Designing a minibinder against a bacterial GyrI-like small molecule binding domain-containing protein

Target sequence: MKVDLKKQIPTYAAPHGRFEIVTVPPVRYLAIDGAGDPNTSQSYADALATLYPVAYALKFLSKRELDRDYVVMPLEALWWAADMAAFTAARDKSRWRWTAMIMVPEWIDDAHVDLAMQTVRAKGIAPALAALRVDVLDEGLSVQTLHIGSYDAEGPLLEALHAEFIPEQGLRMTGRHHEIYLSDPRRAAPEKLRTILRQPVERVESNVGARGGVEN

Starting binder sequence: MAIERLREILERLGSAKNVRERFIYLMGVLYPLEDAADESEQKRFAREILEILEELARRDGNRPLKSLARRFARVLESEGSKDDLFILIMS

Structure prediction before any mutation:
Amino acid sequence: MKVDLKKQIPTYAAPHGRFEIVTVPPVRYLAIDGAGDPNTSQSYADALATLYPVAYALKFLSKRELDRDYVVMPLEALWWAADMAAFTAARDKSRWRWTAMIMVPEWIDDAHVDLAMQTVRAKGIAPALAALRVDVLDEGLSVQTLHIGSYDAEGPLLEALHAEFIPEQGLRMTGRHHEIYLSDPRRAAPEKLRTILRQPVERVESNVGARGGVEN
Amino acid sequence: MAIERLREILERLGSAKNVRERFIYLMGVLYPLEDAADESEQKRFAREILEILEELARRDGNRPLKSLARRFARVLESEGSKDDLFILIMS
């Protein structure tokens, strides 16, 4: 019986038209790091052409060896830059750093991943296989929203998130900008693309000493 | 999946502006193949995809669709499992 984990995990859904505050549990990922504009970068294309074959080899290994079939999870990415304006307002993608990743279900261990990588290696494909790792991401308290539209249209929403919502809620950013690419083949036009935008945060503490501040 | 919807997805795959859009549309083609009842049904659907890809590649001179058509054709000529279809096509 095939399970679709994005329907079971609450943080794989987000509201459109508003921001929500959530707690994101630790998640394991197949991950590949890189830099540069995702629209033109060969290293980003190589990362995806590596992640997906390994993710499918893992799915088939799980179905065959563990009797646990599942839907391969969406592509996700972390994004950052030394200057956040290059990311939000200016959208200077040549200065972006990224991690491309696909979630690994919790019943899959490192030995299973090694076998899946061996299967892919034996087929002589996957140009970035040497860079693939399993990583755990523990984002915790986060703000997220659903963006509907092209990736290039995210800028105003990210500006509102970072400059308005987060400060207004007494929060500050901690982790890297996270995107989850929720594809729906029936809604595949660029203006219908669905992307969860997520920003890890922490609450801004007051000057009250019981919270570790200096008492006066 | 209706043939008109499949054709629409393949047309968008061919005109995708970036790698992220390309993989989203490619997933839209592969999901029905994953749900096929057996290998025979999967190969029949894969041949339908190939026919549309070849038509669109020829009509539009589209190199990405031509490359994908070659990949589908290679897998269909192979005696490999349906797992090879997903592993090889997604690379």
């Amino acid at each position: 019986m095939k399970v679709d984990l994005k329907k079971q995990i609450p943080t794989y859904a987000a509201p459109h038209g508003r921001f929500e505050i959530v707690t994101v549990p630790p998640v394991r990922y197949l991950a590949i790091d890189g830099a540069g504009d995702p629209n033109t970068s060969q290293s980003y294309a190589d990362a995806l052409a590596t992640l997906y074959p390994v993710a499918y080899a893992l799915k088939f290994l799980s179905k065959r060896e563990l009797d646990r079939d599942y839907v391969v999870m969406p592509l996700e990415a972390l994004w950052w830059a030394a200057d956040m304006a290059a990311f939000t307002a200016a959208r200077d993608k040549s200065r972006w750093r990224w991690t491309a990743m696909i979630m690994v279900p919790e019943w899959i261990d490192d030995a299973h991943v090694d076998l899946a990588m061996q299967t892919v290696r034996a087929k002589g494909i996957a140009p970035a296989l040497a860079a693939l790792r399993v990583d755990v991401l523990d984002e915790g308290l986060s703000v997220q929203t659903l963006h509907i539209g092209s990736y290039d249209a995210e800028g105003p929403l990210l500006e509102a998130l970072h400059a308005e919502f987060i400060p207004e809620q007494g929060l500050r950013m901690t982790g890297r900008h996270h995107e989850i690419y929720l594809s729906d083949p029936r809604r595949a036009a660029p203006e219908k693309l669905r992307t969860i935008l997520r920003q890890p945060v922490e609450r801004v503490e007051s000057n009250v000493g019981a919270r570790g501040g200096v008492e006066n | 999946m209706a043939i008109e919807r499949l054709r629409e997805i393949l047309e968008r795959l061919g005109s995708a502006k970036n790698v992220r859009e390309r993989f989203i549309y490619l997933m839209g083609v592969l999901y029905p193949l994953e749900d096929a009842a057996d290998e025979s049904e999967q190969k029949r659907f894969a041949r339908e995809i190939l026919e549309i890809l070849e038509e669109l590649a020829r009509r539009d001179g589209n190199r990405p669709l031509k490359s994908l058509a070659r990949r589908f054709a290679r897998v269909l000529e192979s005696e490999g499992s349906k797992d090879d279809l997903f592993i090889l096509i997604m690379s």

All structures and all effects of sequence changes described here are computed predictions, not measurements.

1. What is your best estimate: does E21R strengthen, weaken or preserve binding? It weakens it greatly, by this prediction. Binder E21, in helix 2, only grazes target Y151, P190 and L193, yet with arginine no reliable complex emerges. Such light contacts do not explain so large a loss. The starting sequence remains the working design.

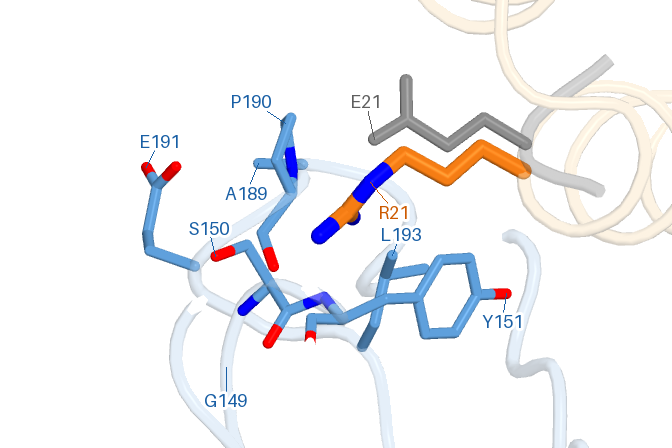
E21R is overlaid on the earlier pose near target Y151, P190 and L193, with the old side chain gray, the new one orange and target residues blue. Throughout, dashed lines are the polar contacts of just the one model drawn; the text follows the consensus of the predictions, so the two can differ.

2. Would you call R12K/D83E/F86K a gain, a loss or neutral for binding? A large predicted loss. Binder R12, in helix 1, rests against target A188 and A189. In helix 5, D83 forms a salt bridge with target R64, and F86 lies against target Y56 and F60. The variant cannot be placed reliably, and this design alone cannot divide the blame.

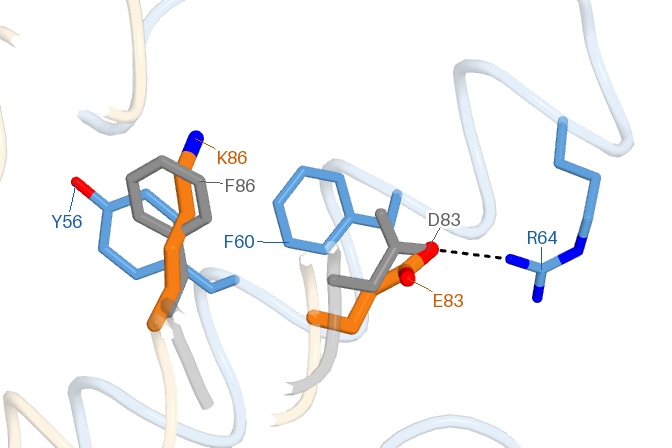
F86K and D83E are shown with target Y56, F60 and R64.

3. Does the V19F variant still hold the target as well as before? No, its predicted hold is far weaker. Binder V19, in helix 2, fits against target Y44 and A45. With phenylalanine the binder's position becomes uncertain, perhaps because the ring is too bulky for that space.

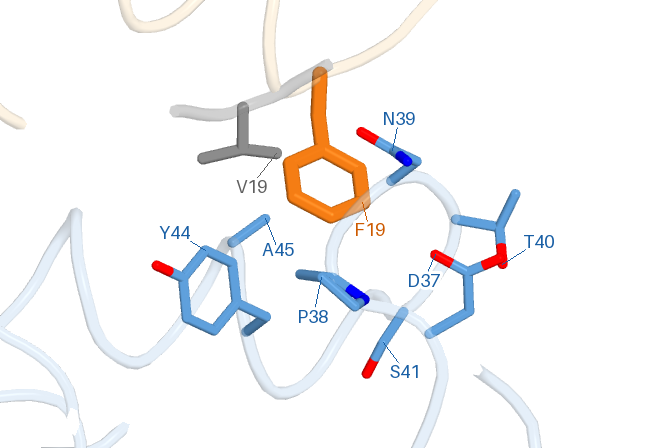
V19F is shown with target N39, Y44 and A45.

4. Would you expect F86K alone to loosen the binder's hold? Yes, it is predicted to loosen sharply, leaving no dependable complex. This replacement is therefore enough to cause a loss like that of design 2. A charged lysine is probably a poor substitute for a ring lying against the target's aromatic Y56 and F60.

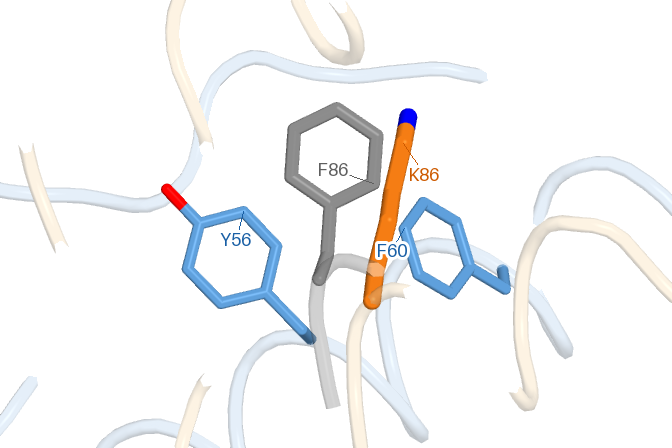
F86K is shown with target Y56 and F60.

5. Is binding gained or reduced with R20Q/D84Q/F86Y? Greatly reduced, in the prediction. Binder R20, in helix 2, touches target Y44 and Y151, pairs with E179 and hydrogen-bonds to Y181. Binder D84 pairs with target K123, while F86 covers the aromatic patch. The variant has no trustworthy placement, and no single replacement can be blamed.

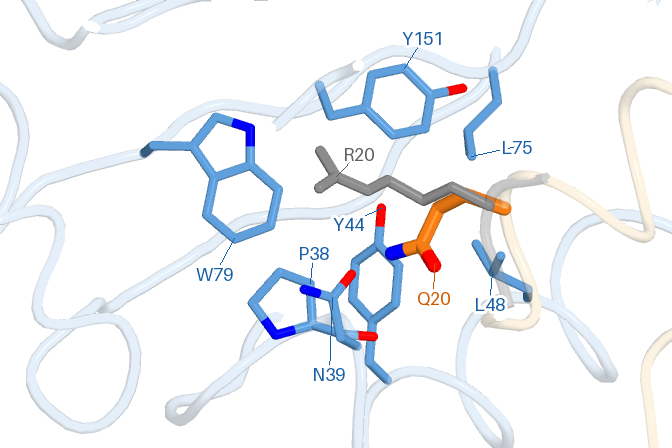
R20Q is overlaid on the earlier pose near target Y44, L75 and Y151.

6. By your estimate, does I87Q strengthen, weaken or preserve binding? It weakens predicted binding severely. Binder I87, in helix 5, nestles against target A57 and K123. Glutamine gives no reliable complex, which suggests that this spot needs a nonpolar side chain.

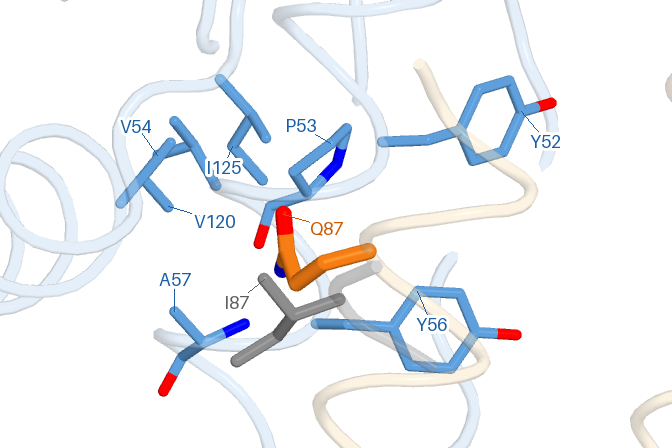
I87Q is overlaid on the earlier pose near target P53, Y56 and A57.

7. Is R20E a gain, a loss or neutral? A large computed loss. The binder's position is left uncertain once its arginine, which reached target E179 and several tyrosines, becomes glutamate. A shorter, negative side chain plausibly fills that site poorly and may be repelled by target E179.

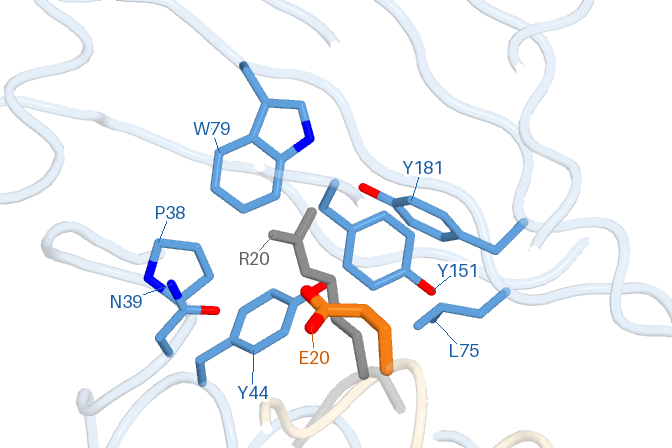
R20E is overlaid on the earlier pose near target Y44, Y151 and Y181.

8. Does the M27Q variant hold on as well as before? Yes, and it is predicted to hold far better. Binder M27, in helix 2, lies against target Y52 and Y56. Glutamine keeps the first contact and hydrogen-bonds to the second, so its amide probably suits the tyrosine's polar hydroxyl. Elsewhere, binder R20 trades target Y44 and E179 for L75, binder I24 leaves target L193, and binder I87 gains target F60. M27Q joins the working design.

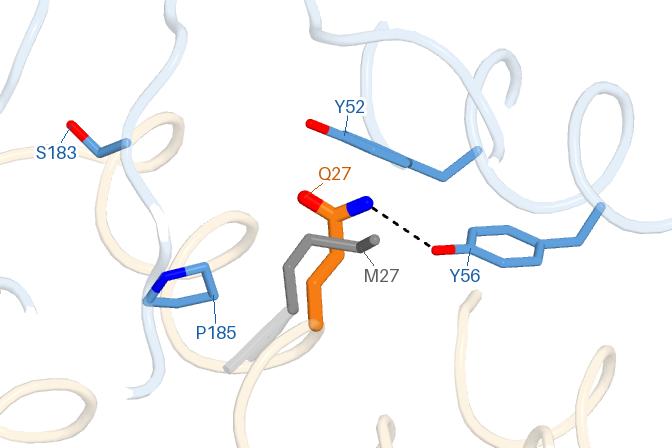
M27Q is shown with target Y52, Y56 and P185.

9. Would you expect F86S to loosen the hold? Yes, the modelled hold loosens. Serine still touches target F60 but no longer reaches Y56, and binder E34 loses its salt bridge to target K59. Binder L30 picks up target Y56, apparently without making up for the missing ring.

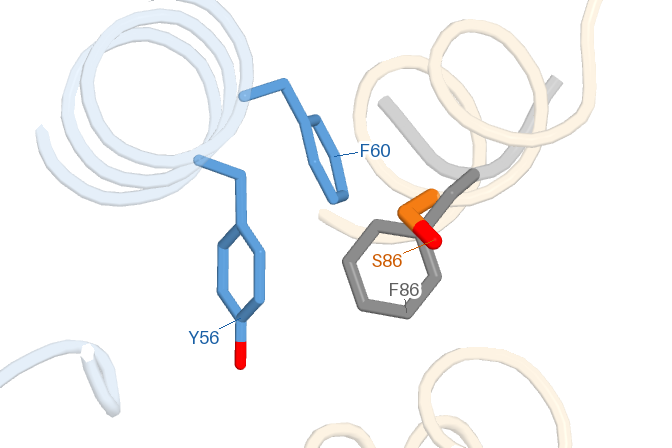
F86S is shown with target Y56 and F60.

10. Is binding gained or reduced with M90K? Predicted binding is much reduced. Binder M90, in helix 5, leans on target Y52 and Y56, whereas the lysine variant cannot be positioned with confidence. Lysine is similarly long and flexible, so the likely cost is burying its charge.

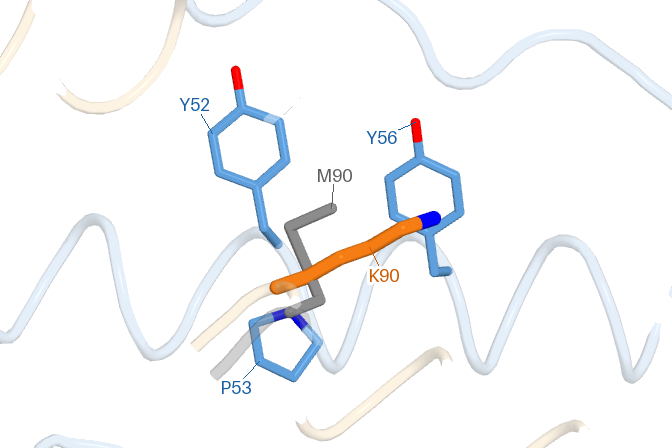
M90K is shown with target Y52, P53 and Y56.

11. Would you estimate that E34K strengthens, weakens or preserves binding? It weakens it greatly, as computed. Binder E34, in helix 2, forms salt bridges with target K2 and K59. Lysine yields no dependable complex, presumably because attraction becomes repulsion.

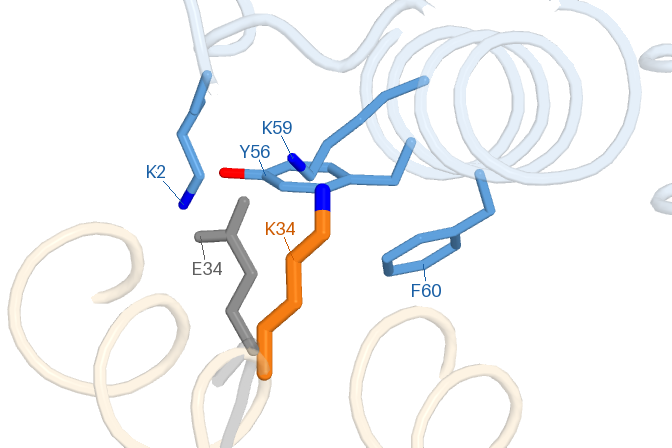
E34K is overlaid on the earlier pose near target K2, Y56 and K59.

12. Would you class P64V as a gain, a loss or neutral? A predicted gain. Binder position 64, in helix 4, makes no lasting target contact before or after, and binder R5 stops resting on target R186, so the contacts do not explain the result. Proline lacks a backbone amide hydrogen, and removing it may steady the helix. The working design now carries M27Q/P64V.

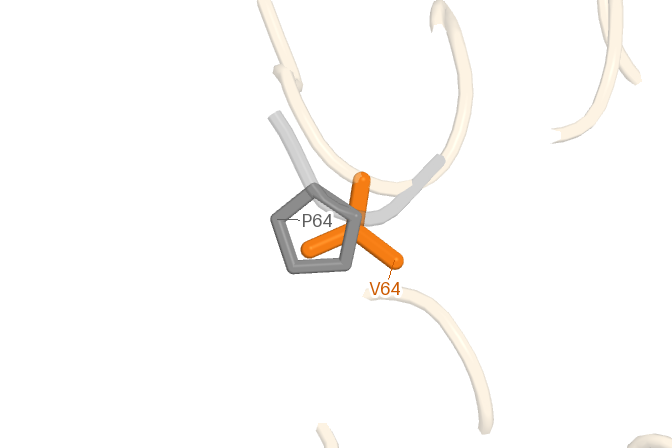
P64V is shown, with no target residue near enough to draw.

13. Does the I87V variant hold on as well as before? No, it is predicted to hold less well. Isoleucine touches target P53, A57, F60 and K123, of which valine keeps only A57 and K123. Although binder L88 gains target I125, position 87 seems to need reach as well as nonpolar character.

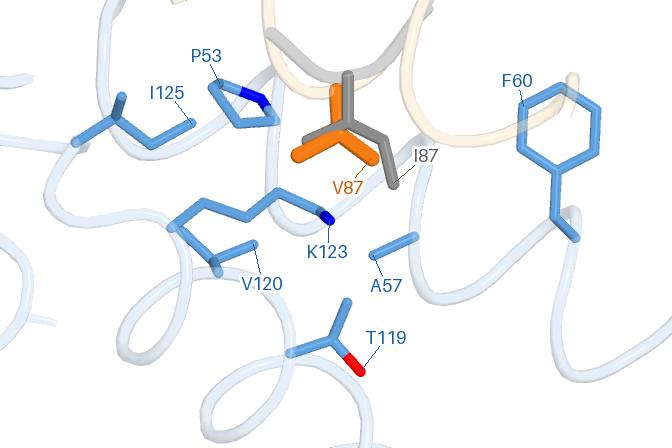
I87V is shown with target P53, A57, F60 and K123.

14. Would you expect I9L/F23Y/D35E to loosen the hold? No, the predicted hold tightens. Binder position 9, in helix 1, still only brushes the target loop around R186. In helix 2, Y23 keeps phenylalanine's contacts with target L48 and Y52 but loses A49, while E35 preserves the salt bridge to target K2. These contacts offer no clear explanation, and no replacement can be credited alone. All three enter the working design.

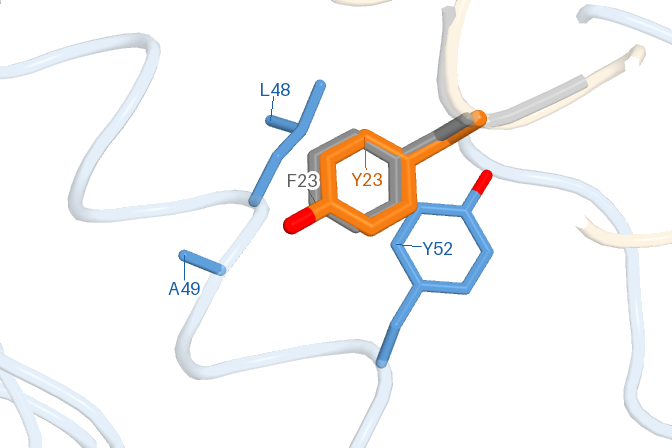
F23Y is shown with target L48, A49 and Y52.

15. Is binding gained or reduced with V19I? Neither; predicted binding is about the same. Both side chains touch target Y44, A45 and L48. The site seems to accept an extra carbon, though not the ring of design 3. The working design keeps V19.

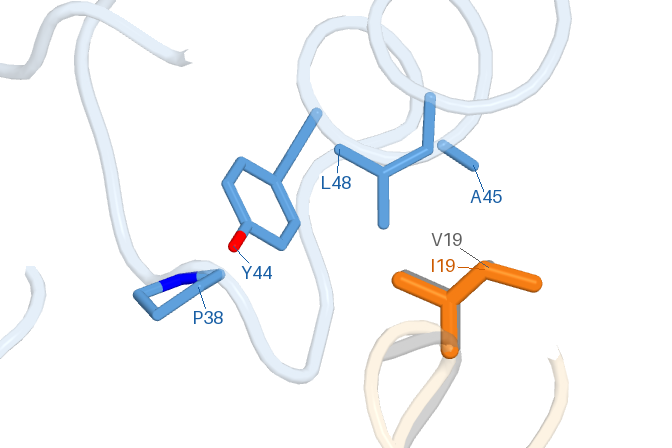
V19I is shown with target Y44, A45 and L48.

16. What is your estimate for S78F: stronger, weaker or preserved binding? Roughly preserved, by this prediction. Binder position 78 lies in a loop, where neither residue makes sustained contact with the target. Binder R5 gains a contact with target R187, to no evident benefit. The working design keeps S78.

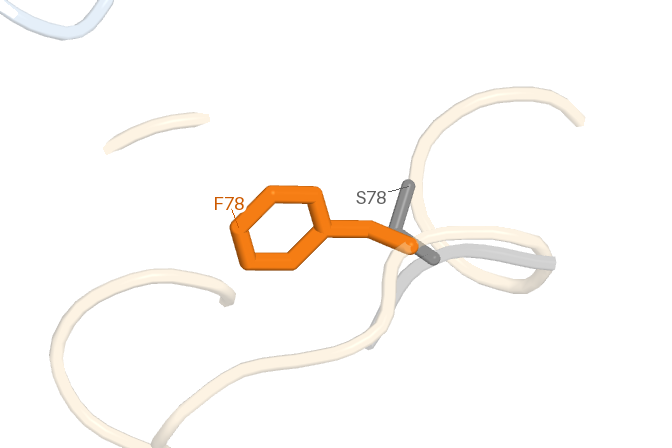
S78F is shown, with no target residue near enough to draw.

17. Is D83E a gain, a loss or neutral? A predicted loss. Glutamate, like aspartate, touches target F60 and pairs with R64. However, binder Q27, D84 and I87 lose their packing against target Y52, K123 and F60, respectively. The longer side chain may keep its salt bridge at the price of shifting the interface. The working design keeps D83.

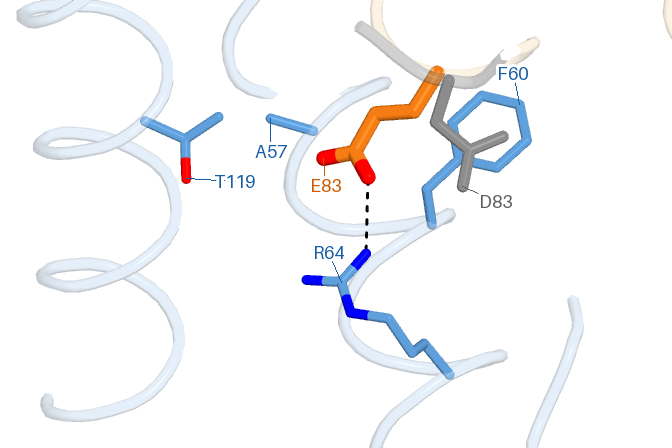
D83E is shown with target F60 and R64.

The best design overall is design 14, which carries I9L/F23Y/M27Q/D35E/P64V. Its complex is modelled with confidence, and it is predicted to bind far better than the starting binder.

Final binder sequence: MAIERLRELLERLGSAKNVRERYIYLQGVLYPLEEAADESEQKRFAREILEILEELARRDGNRVLKSLARRFARVLESEGSKDDLFILIMS

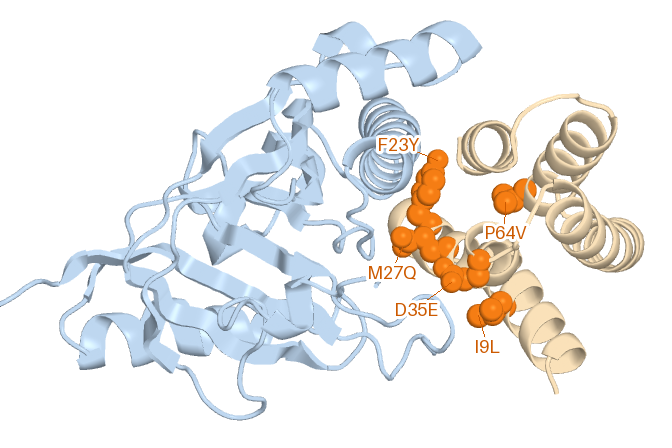
The whole final complex is shown with the target pale blue, the binder pale orange and the side chains that differ from the start as orange spheres.

The predictions favor an interface carried by binder helices 2 and 5. On helix 5, they favor substantial nonpolar side chains, F86, I87 and M90, covering target Y52, P53, Y56, A57 and F60. On helix 2, they favor valine or isoleucine at 19, arginine at 20 beside target Y151 and Y181, and glutamine at 27 to hydrogen-bond with target Y56. An aromatic ring at binder position 23 lies against target L48 and Y52 in both the starting and final designs.

Around this core, the favored design sets acids against the target's basic residues: binder E34 with target K2 and K59, E35 with target K2, D84 with target K123, and D83, preferred over glutamate, with target R64. Away from the interface, valine is favored over proline at binder position 64. The predictions argue against charge reversal at binder positions 20, 21 or 34, a bulky ring at 19, lysine at 86 or 90, serine at 86, and a shorter or polar side chain at 87.